Researcher: A glutamate on a strand of the target, a DUF1934 domain-containing protein from Bacillaceae, faces a cluster of basic side chains on a 90-residue minibinder.

The target sequence is MDGNSKQVAVELKTAIDDNGQMEYNTIRQTGRFFQTDTMDVLTYKEKAEDESPIKNMVTIHKDKVTVKRTGLVSMNQQFRDRQTTENVFQHPYGNIHMETFTKAINYQPLSGEQNGFLRIDYNVKLNGADERKHQLTLTIRHKEDA

The starting binder is MSDEEEYQENLKNAAKEIIREVYRLKMKSGEVRFYEADFVIGGKIIKQRFRYRLSIDKGLLVVYVKVLDKDGESLFMLPIVGPKDSEEYQ

Backbone model:
Amino acid sequence: MDGNSKQVAVELKTAIDDNGQMEYNTIRQTGRFFQTDTMDVLTYKEKAEDESPIKNMVTIHKDKVTVKRTGLVSMNQQFRDRQTTENVFQHPYGNIHMETFTKAINYQPLSGEQNGFLRIDYNVKLNGADERKHQLTLTIRHKEDA
Amino acid sequence: MSDEEEYQENLKNAAKEIIREVYRLKMKSGEVRFYEADFVIGGKIIKQRFRYRLSIDKGLLVVYVKVLDKDGESLFMLPIVGPKDSEEYQ
């Protein structure tokens, strides 16, 4: 019963500025995108071949973006423009307390003639350590099937 | 055990081995290393490569681990946080 759900191409680029040493990551996957009256939802897996160890759900509301990662890790990170939010990130070696300060959210939803685009600029503290600057850029494209 | 559960168990073991290597090698902050493990999935052996980088901030160890495909592209990345107040890395 996913009447407005569609298969999409997802590109996620992340950048972490670790005191001048940059950590870049790019993931390209097939995902699913749907819209309701109140939110846009994107789901995708981080590994394409077999069962992915991490499933992602990105939920975009007027006043927040939520990124939920489940599987090998468990995380529910919330982004609210110009606010600090907190979550616990469970990973194989233990739990990490995350504090996220969101500097900016820029979102253009997927439409019939337009790719979807989400950019989040934010700072993260892990277990109370110094902040690191993060950039997340998510592109959602219509998938053409052969 | 399903293939998915086997993969997750192999990843957990690899993460522990990577942390052990960080301590054993007394890696410096910013240092990058590679690790390769044999994953047993459904009775088959798959070679899984990793790139990891140590970051130290006020005694907190963060290891940025990239899981790599055969072409060296990132499949996904996990931060691993070690014990706070490790004297070896203060």
């Amino acid at each position: 019963m996913d009447g407005n759900s569609k298969q999409v191409a997802v590109e996620l680029k992340t950048a972490i500025d670790d005191n001048g040493q940059m950590e870049y990551n790019t993931i390209r996957q097939t995902g699913r995108f749907f819209q309701t009256d109140t939110m846009d939802v994107l789901t995708y897996k981080e590994k394409a071949e077999d069962e992915s160890p991490i499933k992602n759900m990105v939920t975009i509301h007027k006043d927040k973006v939520t990124v939920k990662r489940t599987g090998l890790v468990s995380m529910n990170q919330q982004f609210r423009d110009r606010q600090t939010t907190e979550n616990v990130f469970q990973h194989p070696y233990g739990n990490i307390h995350m504090e996220t300060f969101t500097k900016a959210i820029n979102y253009q939803p997927l439409s019939g003639e337009q790719n979807g685009f989400l950019r989040i600029d934010y700072n993260v503290k892990l277990n109370g350590a110094d902040e690191r600057k993060h950039q997340l850029t998510l592109t959602i494209r219509h998938k053409e099937d052969a | 055990m399903s293939d998915e559960e086997e993969y997750q168990e192999n990843l957990k073991n690899a993460a522990k081995e990577i942390i052990r290597e960080v301590y054993r090698l007394k890696m410096k902050s910013g240092e990058v290393r590679f690790y390769e493990a044999d994953f047993v999935i459904g009775g088959k052996i798959i070679k899984q490569r990793f790139r990891y980088r140590l970051s130290i901030d006020k005694g907190l160890l963060v290891v940025y681990v990239k899981v790599l495909d055969k072409d060296g592209e990132s499949l996904f990345m996990l931060p691993i946080v070690g014990p706070k107040d490790s004297e070896e890395y203060q």

How are its variants compared?

Modeller: Every structure and every effect on binding here is computed, not measured. Each design edits the best design so far and is compared with it, and edits carry forward only if the design comes out ahead.

Researcher: What does p.Leu75His do? This leucine, on the binder's fourth strand, rests against target Lys47.

Modeller: The design comes out far behind in the prediction. It has no reliable placement on the target, so contacts cannot explain why. Possibly a polar imidazole is a poor substitute for leucine beside the lysine's hydrocarbon stem.

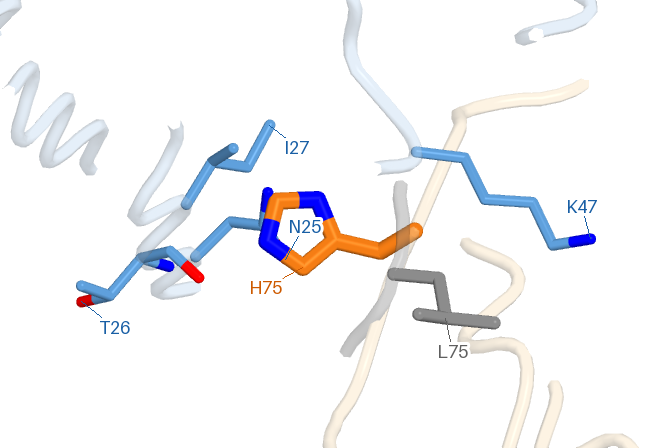
The p.Leu75His variant laid onto the earlier pose near target Asn25, Thr26, Ile27 and Lys47, with the old side chain gray, the new one orange and target residues blue. The close-ups each come from a single predicted structure, whose polar contacts are dashed; the discussion ignores those that don't recur across predictions.

Researcher: Binder Arg53, on the second strand, forms salt bridges with target Asp18 and Glu23 and lies against Gln21. What about p.Arg53Thr?

Modeller: That is a predicted loss, and the binder's placement is again uncertain. Short, neutral threonine presumably cannot replace arginine's reach and charge at this acidic patch.

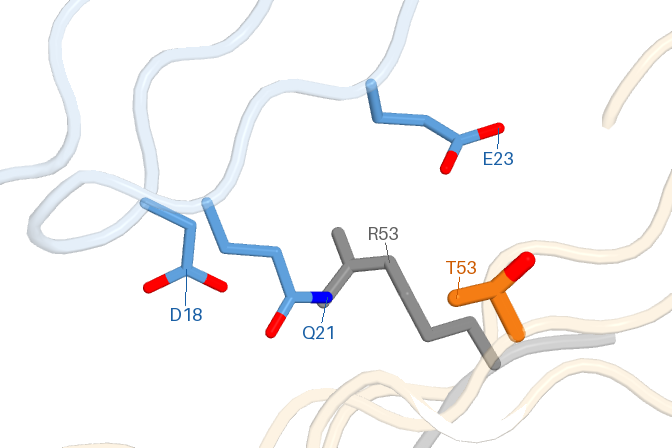
The p.Arg53Thr edit with target Asp18, Gln21 and Glu23.

Researcher: How do p.Asp3Lys and p.Ala15Leu fare together? Both sit in the first helix, where neither original residue holds a steady target contact.

Modeller: The modelled interface improves, and both edits carry forward. Lys3 grazes target Glu51, and Leu15 brushes target His91 and Pro92. Binder Tyr64 gains target Glu23, while binder Leu75 loses target Lys47. Better charge matching or added nonpolar surface could help, but their shares cannot be separated.

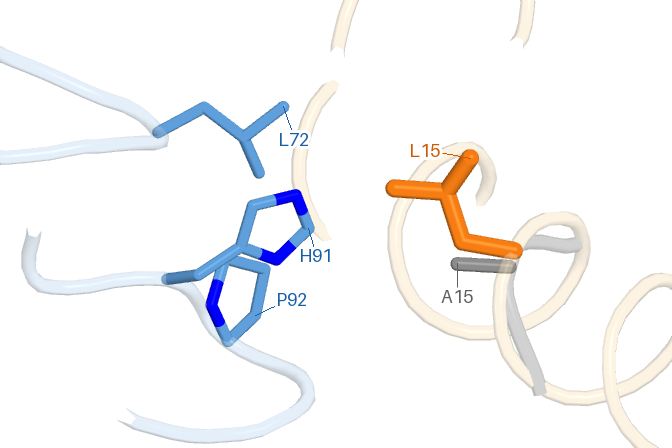
The p.Ala15Leu edit with target Leu72, His91 and Pro92.

Researcher: On the second strand, binder Ser55 hydrogen-bonds to target Asp18. What happens with p.Ser55Glu?

Modeller: The modelled interaction gets much weaker. The glutamate forms a salt bridge with target Arg132 but presses against the like-charged Asp18, and binder Arg53 loses its hold on target Gln21. Repulsion and crowding probably outweigh the new bridge.

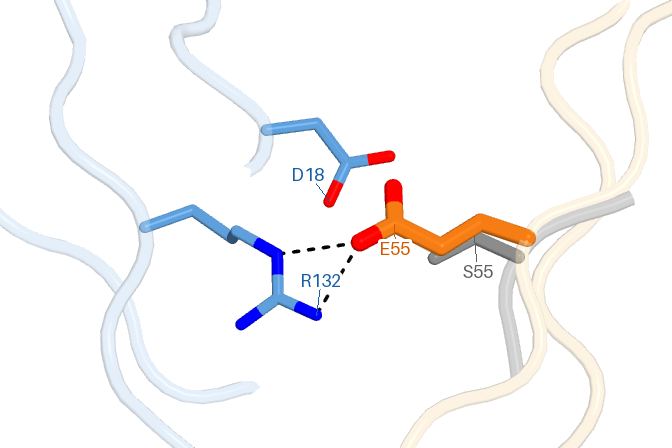
The p.Ser55Glu edit with target Asp18 and Arg132.

Researcher: What of p.Lys66Phe with p.Val81Leu? The third-strand lysine hydrogen-bonds to the backbone of target Tyr24, and the fourth-strand valine meets target Ile96.

Modeller: This design is expected to be a weaker binder. Phe66 lies against target Glu23, and Leu81 touches target Ile96 and Asn127. The helix gains contacts, but binder Tyr64 and Met77 lose Glu23. Removing a charged hydrogen-bond donor beside that glutamate may be the cost, though neither edit is isolated.

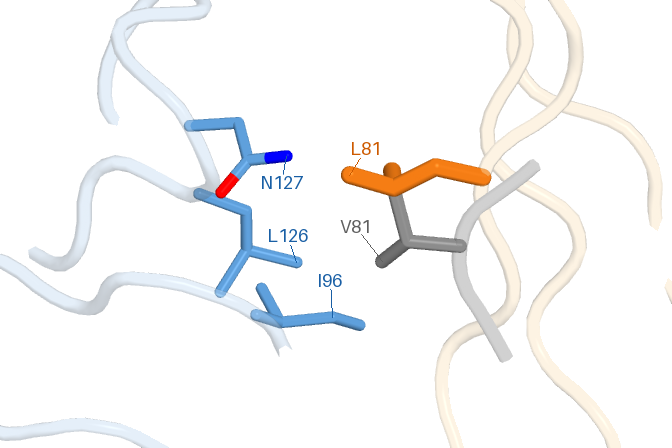
The p.Val81Leu edit with target Ile96, Leu126 and Asn127.

Researcher: In the helix, binder Gln8 currently sits against target Pro53. How does p.Gln8Lys compare?

Modeller: It comes out ahead in the prediction and becomes the best design so far. Lys8 rests on target Leu72. Binder Tyr7 shifts from target Pro53 to Leu72, binder Leu11 shifts from target Leu72 to Pro92, and binder Leu15 reaches target Tyr93. The helix seems to settle better against these target loops.

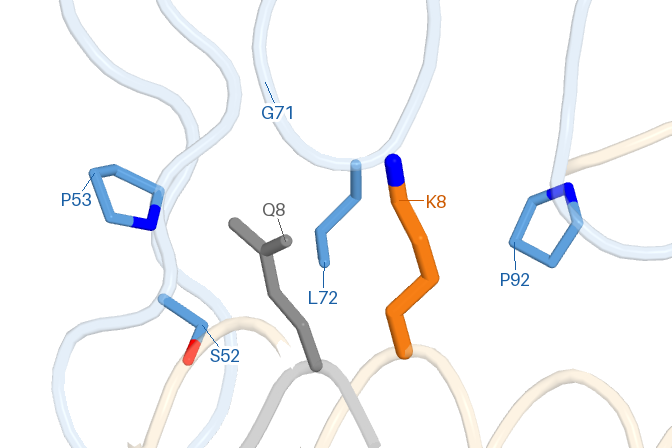
The p.Gln8Lys edit with target Ser52, Pro53, Gly71, Leu72 and Pro92.

Researcher: And p.Tyr7His with p.Lys8Tyr? The tyrosine touches target Ala48, Ser52 and Leu72, and the lysine shares Leu72.

Modeller: The prediction is about level, so Tyr7 and Lys8 stay. His7 keeps target Ser52 and Leu72, Tyr8 meets target Pro92, and binder Ile46 loses target Glu49. An aromatic ring against proline may offset the lost packing.

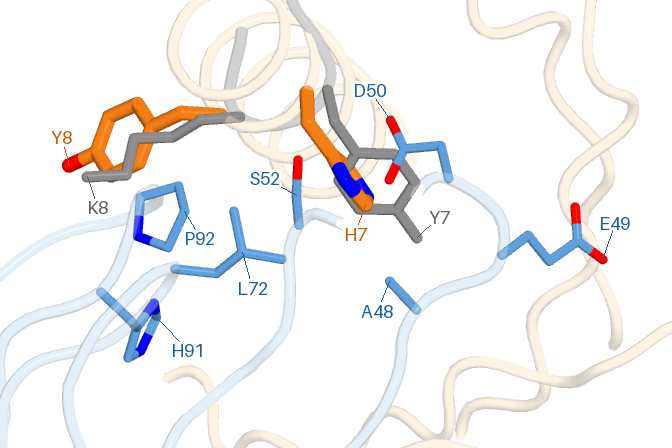
The p.Tyr7His and p.Lys8Tyr edits with target residues including Ala48, Ser52, Leu72 and Pro92.

Researcher: Binder Asp69, in a loop, only skims target Glu49. Does p.Asp69Ser matter?

Modeller: The modelled interaction is essentially unchanged. Serine has no steady target contact, and binder Ile46 loses Glu49. Any repulsion between the two acids is probably too small for its removal to count.

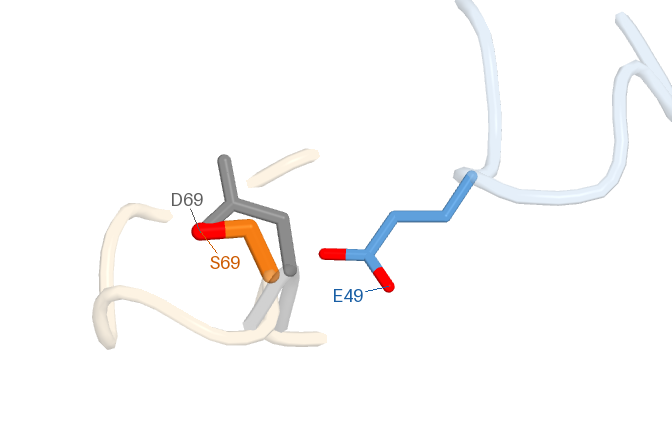
The p.Asp69Ser edit with target Glu49.

Researcher: Consider p.Tyr64Phe with p.Leu78Arg. The third-strand tyrosine lies on target Ile16 and Glu23, while the fourth-strand leucine lightly touches target Val73, Phe89 and His91.

Modeller: The modelled interface deteriorates sharply. Phe64 keeps those partners and adds target Asp18 and Arg132, but Arg78 finds no steady contact. Despite some new packing elsewhere, binder Pro79 loses target Ile96 and its backbone hydrogen bond to target His91. A charge beside this largely nonpolar patch may unsettle the strand, although the missing hydroxyl could also matter.

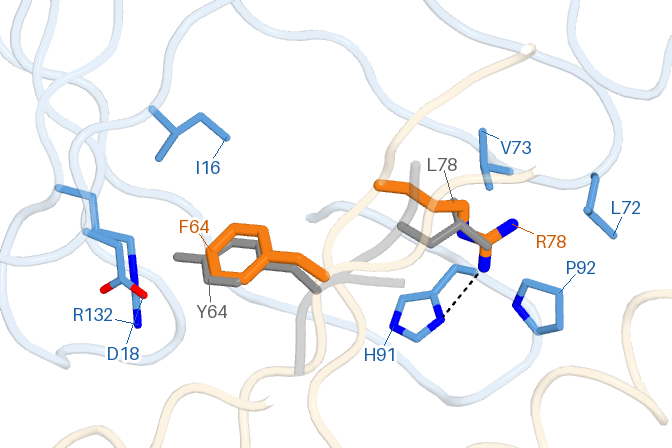
The p.Tyr64Phe and p.Leu78Arg edits with target residues including Ile16, Asp18, Val73, His91 and Arg132.

Researcher: What about p.Val40Asn, at a first-strand position with no steady target contact?

Modeller: There is no appreciable predicted gain or loss. Asparagine does not engage the target either, which likely explains why the added polarity matters so little.

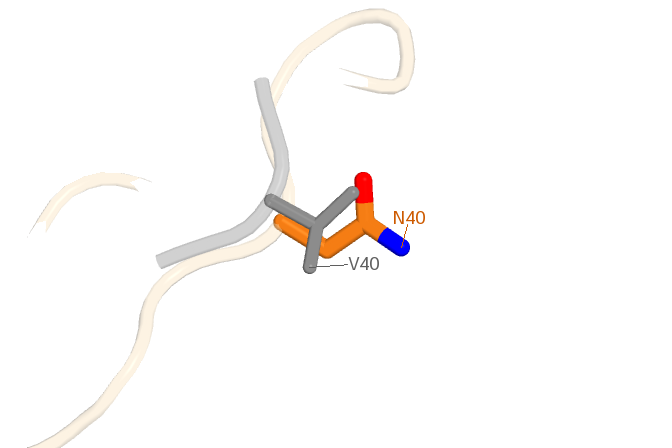
The p.Val40Asn edit, with no target residue close enough to draw.

Researcher: Binder Glu4, early in the helix, brushes target Ser52, Gly71 and Leu72. What follows from p.Glu4Ala?

Modeller: The design comes out about even in the prediction. Alanine grazes target Glu51, Ser52 and Leu72, while binder Tyr7 gains target Glu49 and binder Leu75 regains target Lys47. The glutamate side chain appears to contribute little.

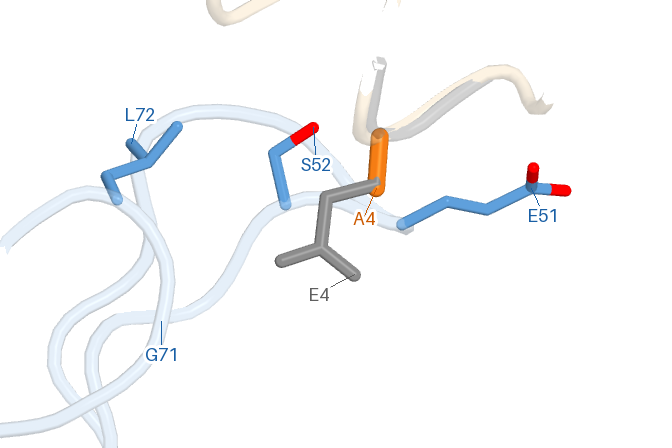
The p.Glu4Ala edit with target Glu51, Ser52, Gly71 and Leu72.

Researcher: Suppose that glutamate changes through p.Glu4Asn, alongside p.Ser74Thr. The loop serine hydrogen-bonds to target Asn25.

Modeller: Predicted binding stays about the same. Asn4 skims target Glu51, Ser52 and Leu72, Thr74 keeps only a light touch on Asn25, and binder Ile46 loses target Glu49. The serine's hydrogen bond seems dispensable here.

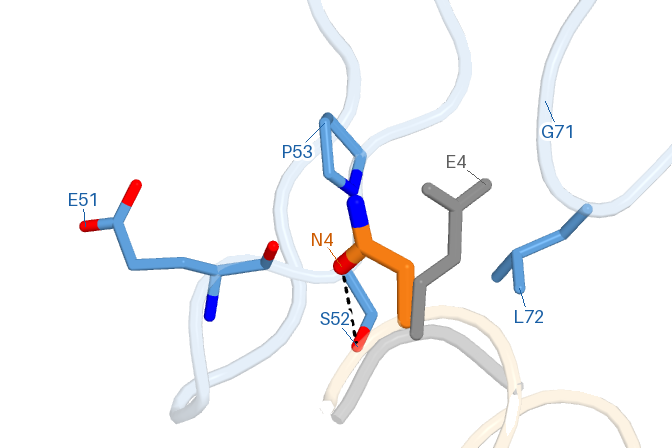
The p.Glu4Asn edit with target Glu51, Ser52, Pro53, Gly71 and Leu72.

Researcher: Binder Lys3 now makes glancing contact with target Asp50 and Ser52. How does p.Lys3Tyr do?

Modeller: It roughly ties with the best design so far in the prediction. Tyrosine leans on target Glu51 and binder Glu4 on target Gly71, while binder Ile46 loses target Glu49. This looks like an even trade at the interface's edge.

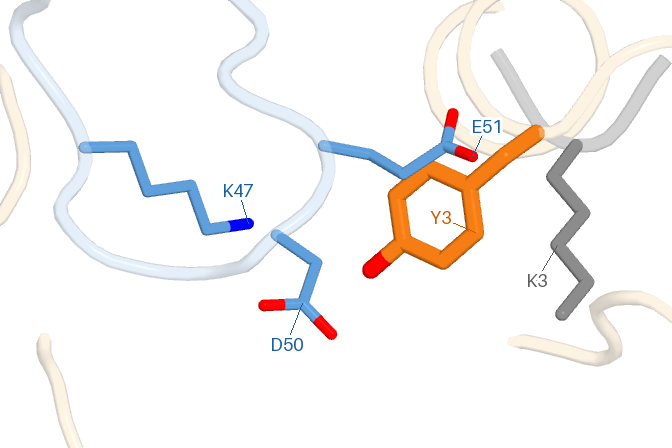
The p.Lys3Tyr edit with target Lys47, Asp50 and Glu51.

Researcher: And p.Gly82Ala? This fourth-strand glycine has no steady partner on the target.

Modeller: The design is expected to be a stronger binder, and the edit carries forward. Alanine has no steady partner either, so the contacts do not explain it. Its more restricted backbone might steady the strand, but that is conjecture.

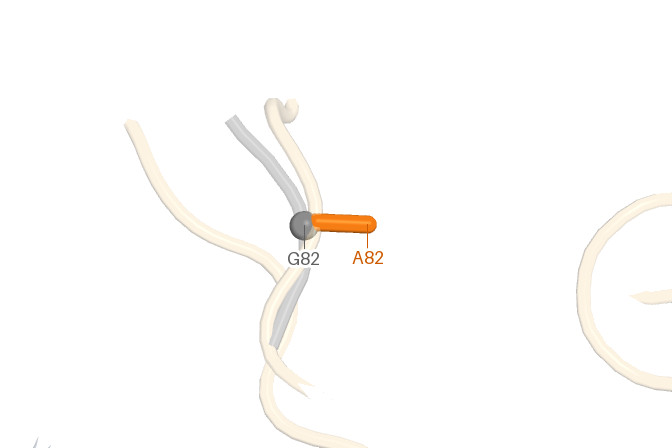
The p.Gly82Ala edit, with no target residue near enough to show.

Researcher: What about p.Arg53Gly with p.Leu75Tyr? The arginine bridges target Asp18 and Glu23 and hydrogen-bonds to Gln21, and the leucine lies on target Lys47 and Ala48.

Modeller: The pair comes out behind in the prediction. Gly53 has no steady contact, and binder Gly30 loses its backbone hydrogen bond to target Gln21. Tyr75 keeps target Lys47 and hydrogen-bonds to Glu49. Losing the salt bridges is the likelier cause, though the tyrosine may contribute.

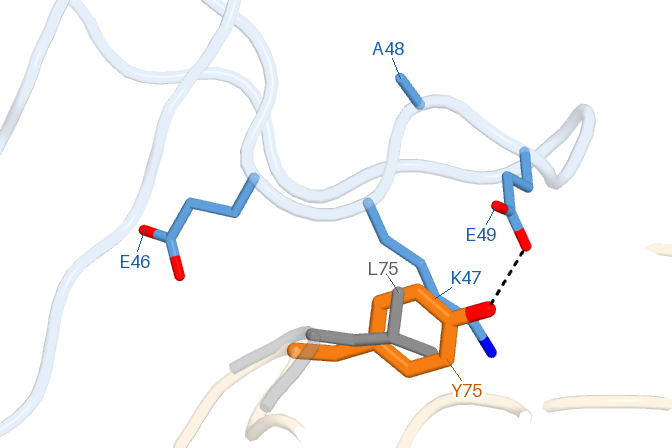
The p.Leu75Tyr edit with target Glu46, Lys47, Ala48 and Glu49.

Researcher: With the arginine making those same contacts, what does p.Arg53Gln do alone?

Modeller: The modelled interaction gets weaker. Glutamine only grazes target Gln21, Met22 and Glu23, although binder Val62 gains target Arg132. Taken with threonine and glycine, this suggests that the position needs positive charge and reach, and that polarity is not enough.

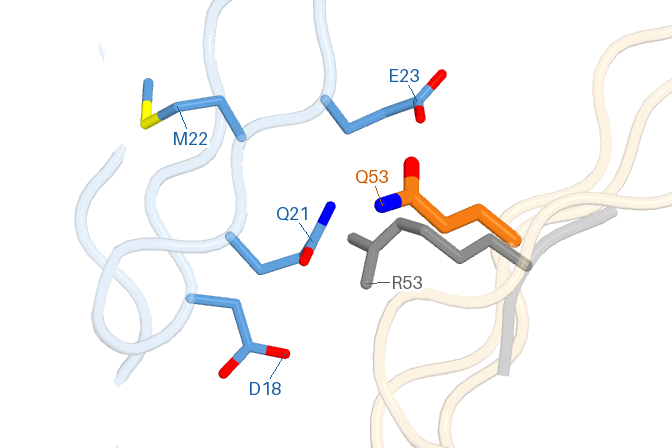
The p.Arg53Gln edit with target Asp18, Gln21, Met22 and Glu23.

Researcher: Binder Lys70, in a loop, just reaches target Glu49. What happens with p.Lys70Tyr?

Modeller: The modelled interface holds about steady. Tyrosine touches Glu49 just as lightly, suggesting that the lysine's charge does little there.

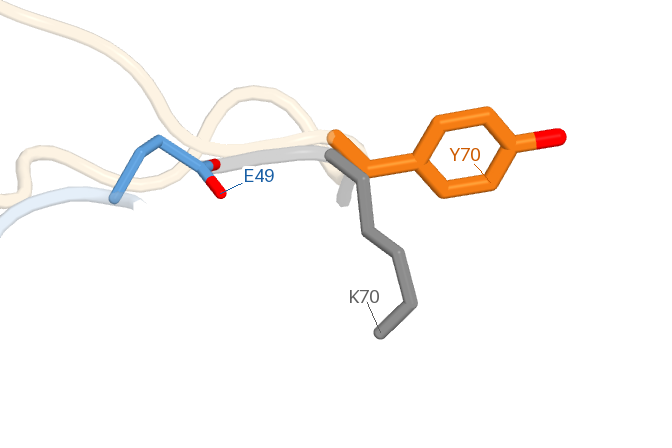
The p.Lys70Tyr edit with target Glu49.

Researcher: Its neighbour, binder Asp69, still skims target Glu49. How about p.Asp69Asn?

Modeller: The design is expected to bind about equally well. Asparagine settles against Glu49, and binder Tyr7 gains target Asp50. As with serine, removing this peripheral charge seems unimportant.

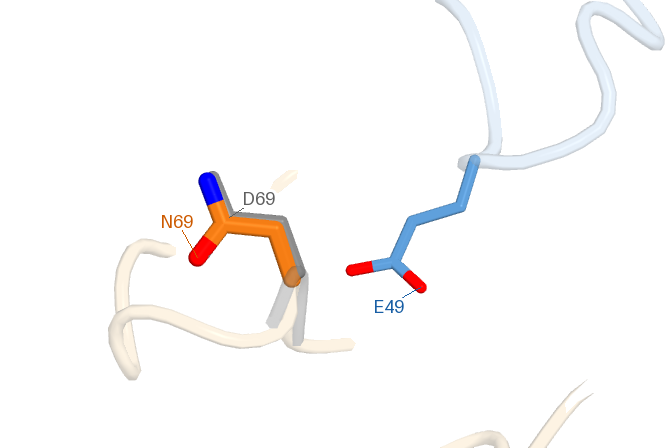
The p.Asp69Asn edit with target Glu49.

Researcher: How do p.Leu68Phe and p.Leu75Pro fare? Binder Leu68, on the third strand, has no steady target contact, while Leu75 rests on target Lys47 and Ala48.

Modeller: The prediction hardly moves. Phe68 stays unengaged, and Pro75 keeps both partners. Binder Ser74 loses its hydrogen bond to target Asn25, and other packing shifts, with binder Met77 reaching target Ile16. Proline's nonpolar ring may stand in adequately for leucine.

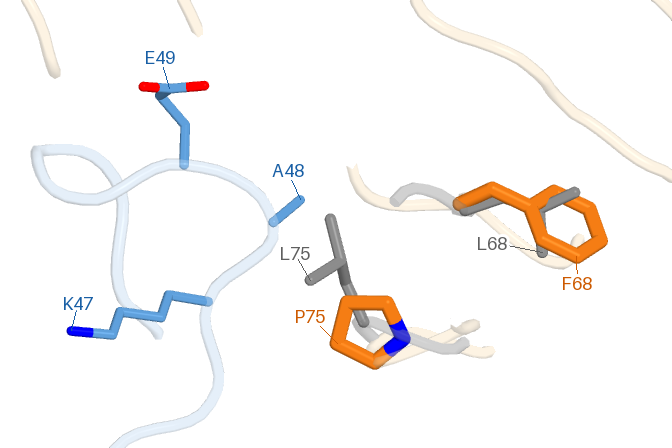
The p.Leu75Pro and p.Leu68Phe edits with target Lys47, Ala48 and Glu49.

Researcher: Which design is best overall?

Modeller: The one carrying p.Asp3Lys, p.Gln8Lys, p.Ala15Leu and p.Gly82Ala. It comes out far ahead of the start in the prediction, with a confidently modelled interface.

Its sequence is MSKEEEYKENLKNALKEIIREVYRLKMKSGEVRFYEADFVIGGKIIKQRFRYRLSIDKGLLVVYVKVLDKDGESLFMLPIVAPKDSEEYQ

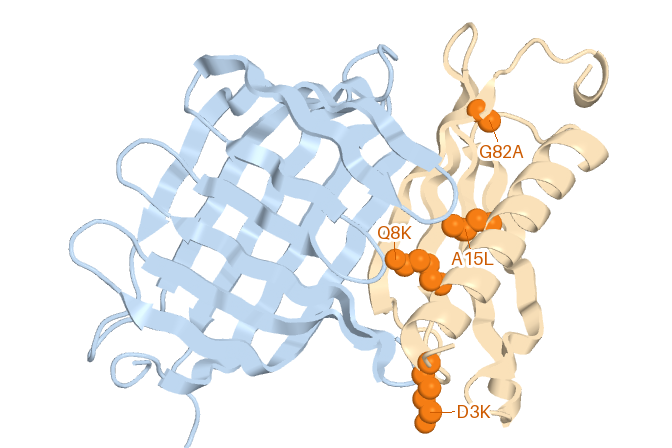
The whole final complex, with the target pale blue, the binder pale orange and side chains that differ from the start as orange spheres.

Researcher: So what does this target want from a binder?

Modeller: The predictions favor positive charge facing target Asp18 and Glu23. Binder Arg53 has the clearest support, with Arg51 and Lys66 also forming salt bridges and small, neutral Ser55 hydrogen-bonding to target Asp18 and Arg132.

They also favor a helix that covers target Leu72, Pro92 and Tyr93 with aromatic or long side chains, including binder Tyr7, Lys8, Leu11 and Leu15. Along the fourth strand, binder Leu75, Phe76, Pro79, Ile80 and Val81 supply nonpolar packing, and alanine is preferred to glycine at position 82.

On the binder, the predictions argue against removing Arg53, putting glutamate at 55 or putting histidine at 75. They also disfavor Phe66 with Leu81 and Phe64 with Arg78, though only as pairs. Binder positions 4, 40, 69 and 70 tolerate the edits tried, with no predicted gain.